A minibinder against a bacterial universal stress protein

The binder covers a patch of a bacterial universal stress protein made up of a loop rich in glycine and proline, the helix that follows it, and a neighbouring strand that leads into another helix. The starting design has 63 residues and meets this surface with two helices and a short tail. All structures and binding outcomes here are computed predictions, and none comes from an assay.

Target sequence: MFTNDVSYTNILCPVDFSETSRKAFYRAVGYARLFGAKLTILHVREGGPPSSVDDVEEDHNELTRLEEGLVRRLDELEEDGKVSREERDRMFLEIRGGKPWLEILRFATDDAADLIVMGTHGHTGFRHIFMGSQADRVIRRAKCDVLTVKPDNYDPKLDLS

Starting binder sequence: MMTYQEYLKQFQILREAYQEVQKLDISEEEKLIREARIYDAYNRLLKEMREALREGRIRRGER

Co-folded model of the target and the binder:
Amino acid sequence: MFTNDVSYTNILCPVDFSETSRKAFYRAVGYARLFGAKLTILHVREGGPPSSVDDVEEDHNELTRLEEGLVRRLDELEEDGKVSREERDRMFLEIRGGKPWLEILRFATDDAADLIVMGTHGHTGFRHIFMGSQADRVIRRAKCDVLTVKPDNYDPKLDLS
Amino acid sequence: MMTYQEYLKQFQILREAYQEVQKLDISEEEKLIREARIYDAYNRLLKEMREALREGRIRRGER
């Protein structure tokens, strides 16, 4: 009997709200639907605890906006008929603070994720270079499968002509 | 039950603890472990405060 079938039950999708992570988000939704899996969207805020009272309040306001935006995107998937209510009910949002690669691995362990779907580094402005280095650390240290999603205009800097 | 200002005071304690870890002459691995523990406390405290605000149990500016 063949017992090596690929199946995922608990998918983790880290996001940093870049276009690359947005693409990864929709890809993760697709895999969650394909496998009937639980999906958790994880955002990790880095930079250390805020240094002032005003910064804590701004952190709270930013988190509220991020949560409302992500919840709306998930709700729109259901409203637009792209996911069922049952599928929507298996989609969750988590926000943590810390070093992204470490918190991604810690959450994956704590939540027993069996697939991580994440964007790779960006190419323009190098704003997402930290995500690329985060992806490298996650890939090397994760005990579960990792699927990396490339940006649409990805240039591997390799001329095969 | 904590007030809004008591939450802010606890956040300041966590900020100070984080700054002290940065000054320690210890391995990067030990720093990562200590930083993670401070972030755990920060995340828990922030979640609690945000829930209290959402549920109306506290308001910004209250002591």

Each variant is made from, and compared with, the best design so far, called the reference. Mutations are always in the binder.

The first variant changes R to K at position 54, in the second helix, where R54 has no consistent contact with the target. It scores level with the reference. K54 finds no lasting partner either, so one positive side chain seems to serve as well as the other.

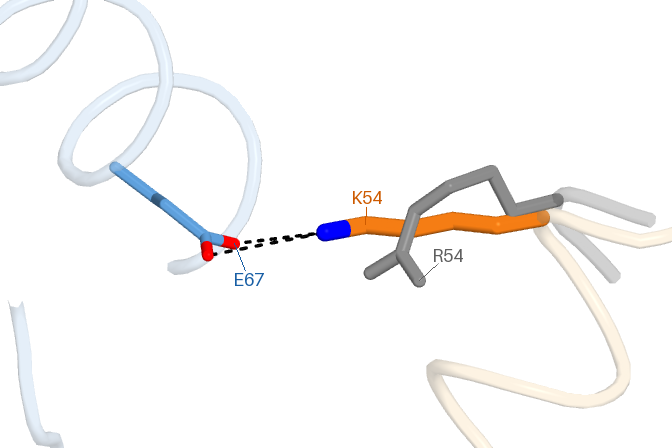
R to K at position 54 near target E67, with the old side chain in gray, the new one in orange and target residues in blue. Only one of the repeated predictions is pictured each time, with dashes for its possible hydrogen bonds; the text counts only contacts that most of the models share.

In the first helix, Y18 rests against G48 and P49 of the target loop. With Y to F at position 18, the design scores about the same. F18 covers the same residues, which suggests that the ring makes the contact and the hydroxyl adds little.

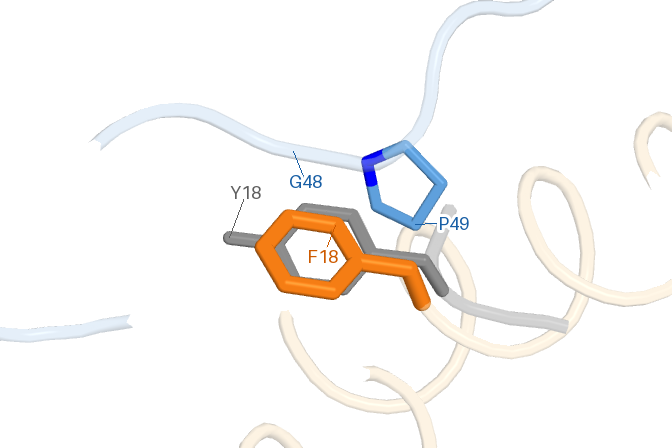
Y to F at position 18, beside target G48 and P49.

Next is L to F at position 53, where the leucine leans from the second helix onto target H60. The variant scores neither above nor below the reference. F53 also meets H60, and its larger ring reaches nothing new.

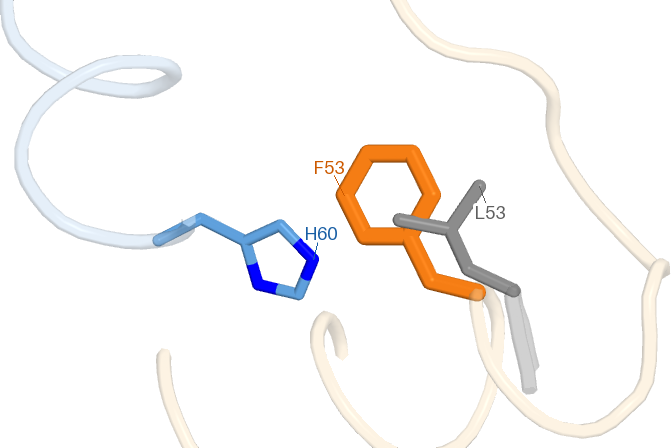
L to F at position 53, with target H60.

L14, in the first helix, only grazes target P49. Changing L to V at position 14 leaves the design level with the reference. V14 sits against P49 and binder R50 gains a hydrogen bond to the backbone of target H60, but binder R15 loses its contact with P49. These shifts may offset one another.

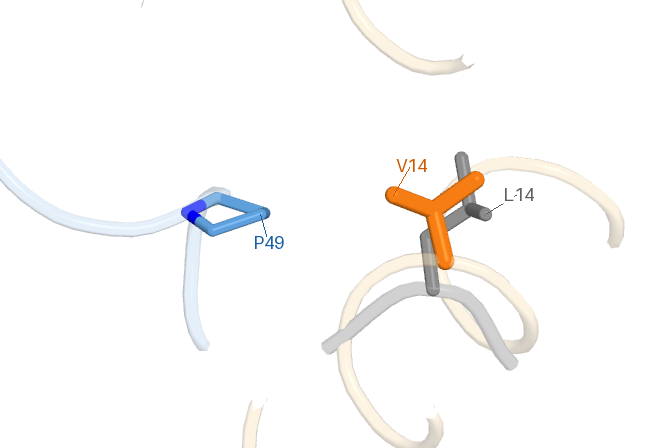
L to V at position 14, next to target P49.

The mutation L to F at position 8 enlarges a first-helix residue that lies against target V53 and V56. It scores on a par with the reference. F8 touches the same valines, and a new salt bridge between binder R60 and target E57 brings no evident benefit.

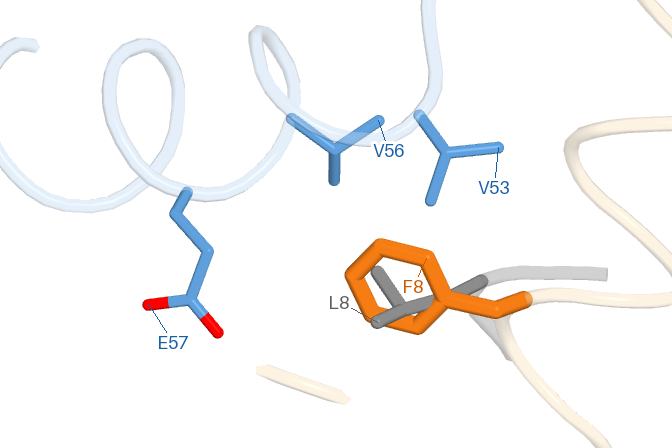
L to F at position 8, with target V53, V56 and E57.

From the second helix, Y39 spans target G48, P49, G97 and G98 and hydrogen bonds to the backbone of G48. A variant with Y to H at position 39 scores much as the reference does. H39 stays on the glycines but gives up P49 and the hydrogen bond, so that bond appears dispensable.

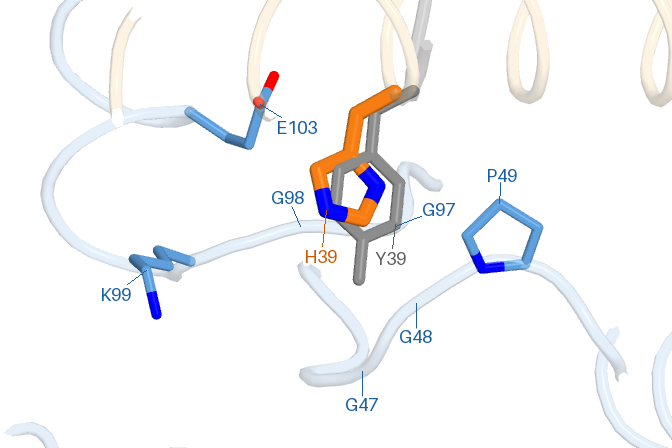
Y to H at position 39, among target residues including G48, P49, G97 and G98.

Y to L at position 39 replaces the same tyrosine, with its contacts on the target's loop and strand, by an aliphatic side chain. Again the design scores level. L39 retains only target G98, while binder R54 picks up a salt bridge with target E67. That bridge may compensate, or the lost packing may matter little in this design.

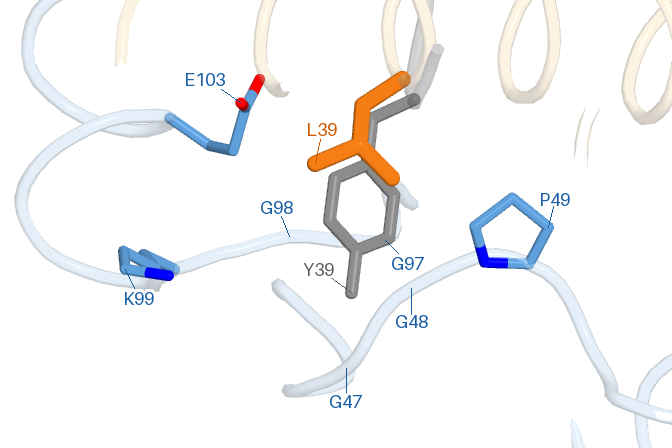
Y to L at position 39, with target G47 to P49 and G97 to K99.

Back in the first helix, R15 lies along target P49 and S51. With R to H at position 15, the variant scores above the reference. H15 touches target P49, P50 and S51 and forms a hydrogen bond to the backbone of P49. The compact ring probably fits this proline-rich turn better than a long, flexible arginine, holding a donor near an exposed carbonyl. The variant becomes the reference, and H15 is carried forward.

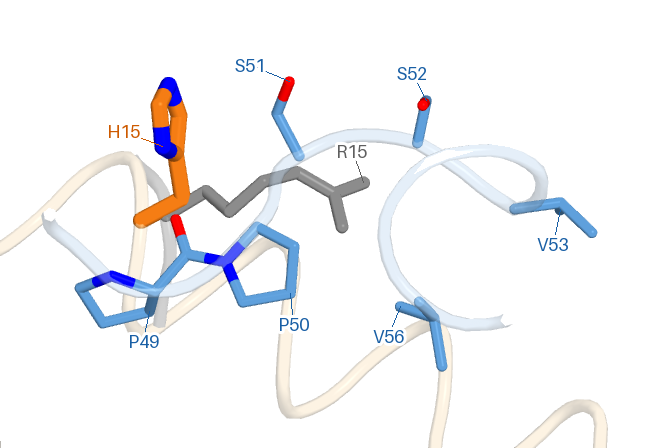
R to H at position 15, with the target segment from P49 to V53.

The mutation D to N at position 40 removes the charge from a second-helix residue that forms a salt bridge with target R106. The result is level with the new reference. N40 hardly reaches R106, so the bridge seems to contribute little, as is common for charge pairs exposed to water.

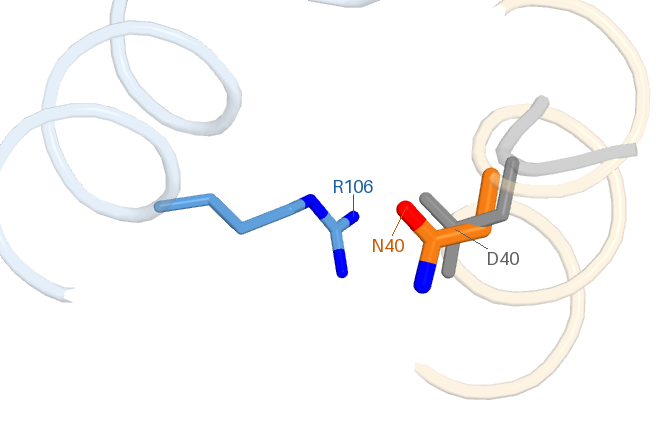
D to N at position 40, near target R106.

In the current reference, L14 rests on target P49, and L to E at position 14 puts a charge there. This variant scores about the same. E14 still lies against P49, presumably using the nonpolar stem of its side chain while the carboxylate stays in water.

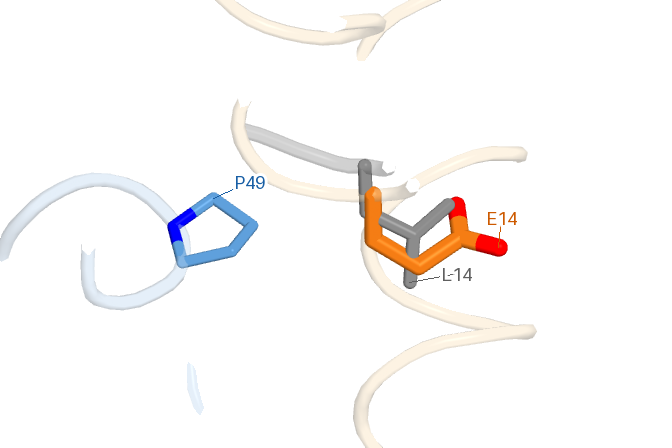
L to E at position 14, beside target P49.

N43, in the second helix, touches R96 and G97 of the target strand and hydrogen bonds to the backbone of G97. Changing N to Y at position 43 gives a design that scores below the reference. Y43 contacts target L63, R96 and G97 and hydrogen bonds to target R45, but the backbone bond is gone. Binder A36, Y39 and Y42 gain contacts, whereas L14 and H15 lose their packing against target P49, and binder E35 loses its salt bridge with target K99. The bulky ring likely shifts the binder away from a closer fit. N43 stays.

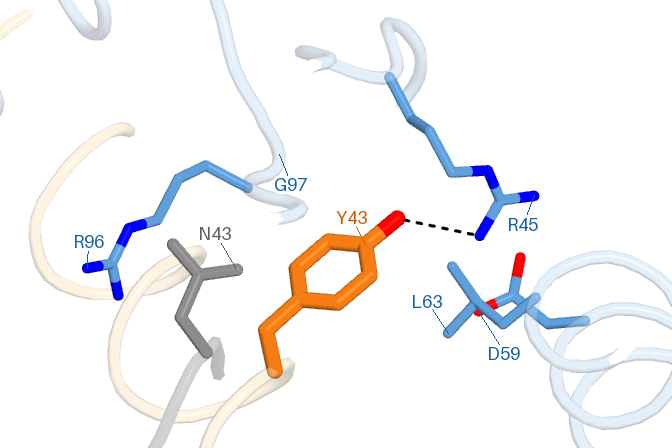
N to Y at position 43, with target R45, L63, R96 and G97.

One variant combines L to V at position 32 with D to S at position 40, both in the second helix. L32 touches target K99, W101 and L102, and D40 pairs with target R106. Together the mutations score level with the reference. V32 keeps K99 and W101 but not L102, and S40 only brushes R106. This end of the interface appears to tolerate smaller side chains.

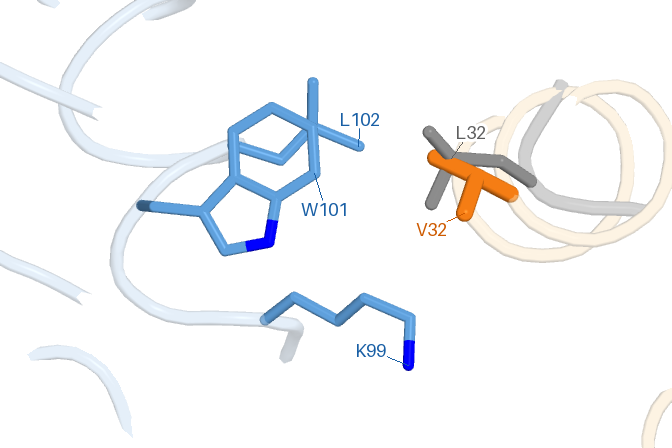
L to V at position 32, with target K99, W101 and L102.

Another pair is Y to F at position 4 and Y to M at position 39. In the reference, Y4 in the first helix hydrogen bonds to target E57, while Y39 lies over target G48, G97 and G98 and hydrogen bonds to the backbones of G47 and G48. The variant scores above the reference and replaces it, so both mutations are kept. F4 makes only glancing contact with target V56 and E57. M39 fits against target G48, P49, G97 and G98, and binder A36 now meets target R106. A flexible methionine may follow the glycine-rich surface well, but neither mutation is tested alone, so the gain belongs to the pair.

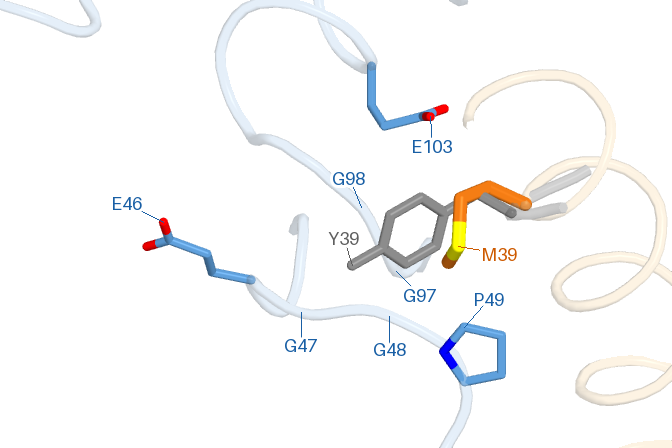
Y to M at position 39, with target residues including G47, G48, P49, G97 and G98.

M to I at position 39 then alters the residue that bridges target G48, P49, G97 and G98. This design scores below the reference, and M39 remains. I39 reaches only G48 and G98, perhaps because a short side chain branched near the backbone cannot adapt to the surface. Lost contacts are not a full explanation, since leucine also shed contacts here and scored level with tyrosine in the starting design.

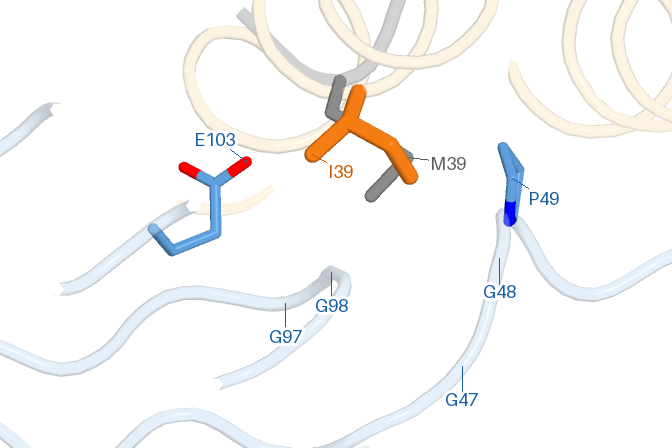
M to I at position 39, near target G48, P49, G97 and G98.

In the binder's tail, R60 hydrogen bonds to target H60 and N61. The variant with R to I at position 60 scores above the reference. I60 settles against target E57 and H60. The first helix adjusts too: F4 gains target V53, Q12 hydrogen bonds to the backbone of target S51, and L8 trades target V53 and V56 for S52. Nonpolar packing along the target helix may be worth more than exposed hydrogen bonds, though the adjustment could also contribute. I60 joins the reference.

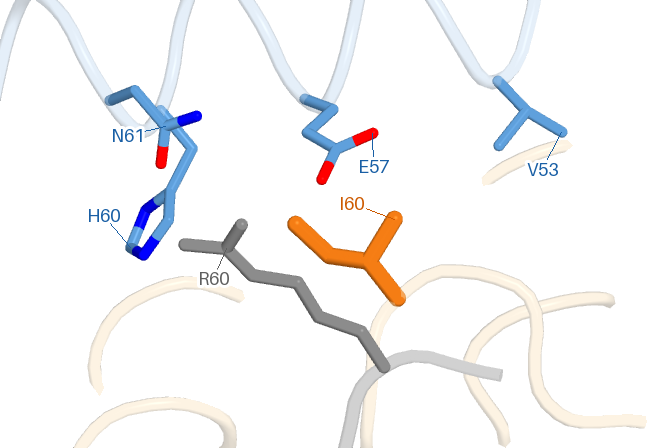
R to I at position 60, with target V53, E57, H60 and N61.

Y42, in the second helix, lies against target P49 and P50. With Y to W at position 42, the design scores below the reference. W42 keeps both prolines and adds target R45 and G97, and binder D40 is no longer close to the like charge of target E103. These contacts do not explain the drop. Y42 is retained.

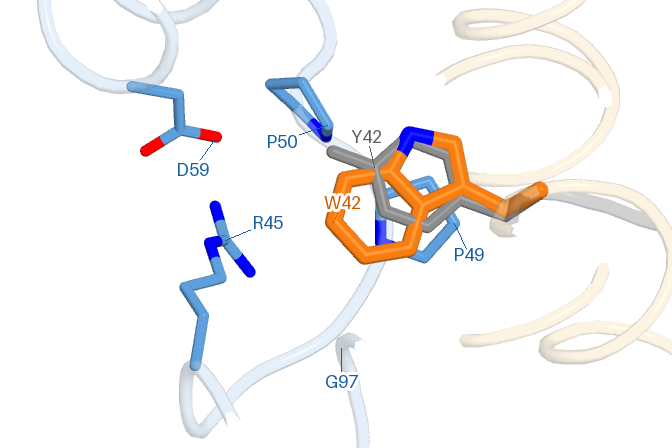
Y to W at position 42, with target R45, P49, P50 and G97.

L to T at position 14 and I to N at position 60 together make two nonpolar residues polar. L14 rests on target P49, and I60 on target E57 and H60. The variant scores far below the reference, and neither mutation is kept. T14 still meets P49, but N60 scarcely reaches target H60 and N61. Binder F4 loses target V53 and V56, while L8 returns to them from target S52. Lost packing at position 60 is a plausible cause, given that position 14 tolerated valine and glutamate, but this variant cannot separate the two mutations.

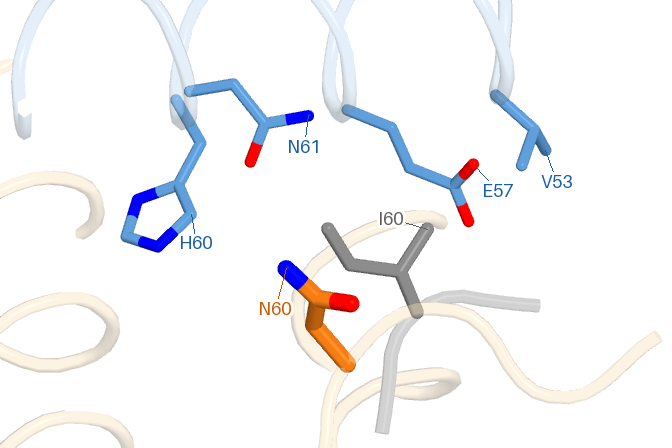
I to N at position 60, with target V53, E57, H60 and N61.

The best design carries Y to F at position 4, R to H at position 15, Y to M at position 39 and R to I at position 60. It scores far above the starting design, and its interface is predicted with confidence.

Final binder sequence: MMTFQEYLKQFQILHEAYQEVQKLDISEEEKLIREARIMDAYNRLLKEMREALREGRIRIGER

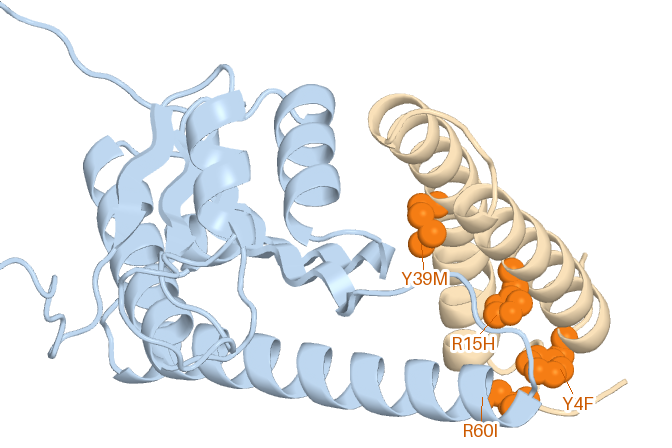
The whole final complex, with the target in pale blue, the binder in pale orange and the side chains that differ from the start as orange spheres.

Over the target's loop and strand, the predictions favor side chains that fit closely against glycines, prolines and exposed backbone. In the binder, that means histidine at position 15, bonding to the backbone of target P49, and asparagine at position 43, bonding to the backbone of target G97. Around them sit an aromatic ring at position 18, tyrosine at position 42 and flexible methionine at position 39, whose advantage over tyrosine is seen only together with phenylalanine at position 4. Along the target helix, they favor nonpolar isoleucine at position 60, against target E57 and H60.

Binder positions 8, 14, 32, 40, 53 and 54 each accept at least one substitution with little change, and the salt bridge to target R106 appears optional. For predicted binding, the changes to avoid are tryptophan at position 42, tyrosine at position 43, isoleucine in place of methionine at position 39, and the polar combination of threonine at position 14 with asparagine at position 60.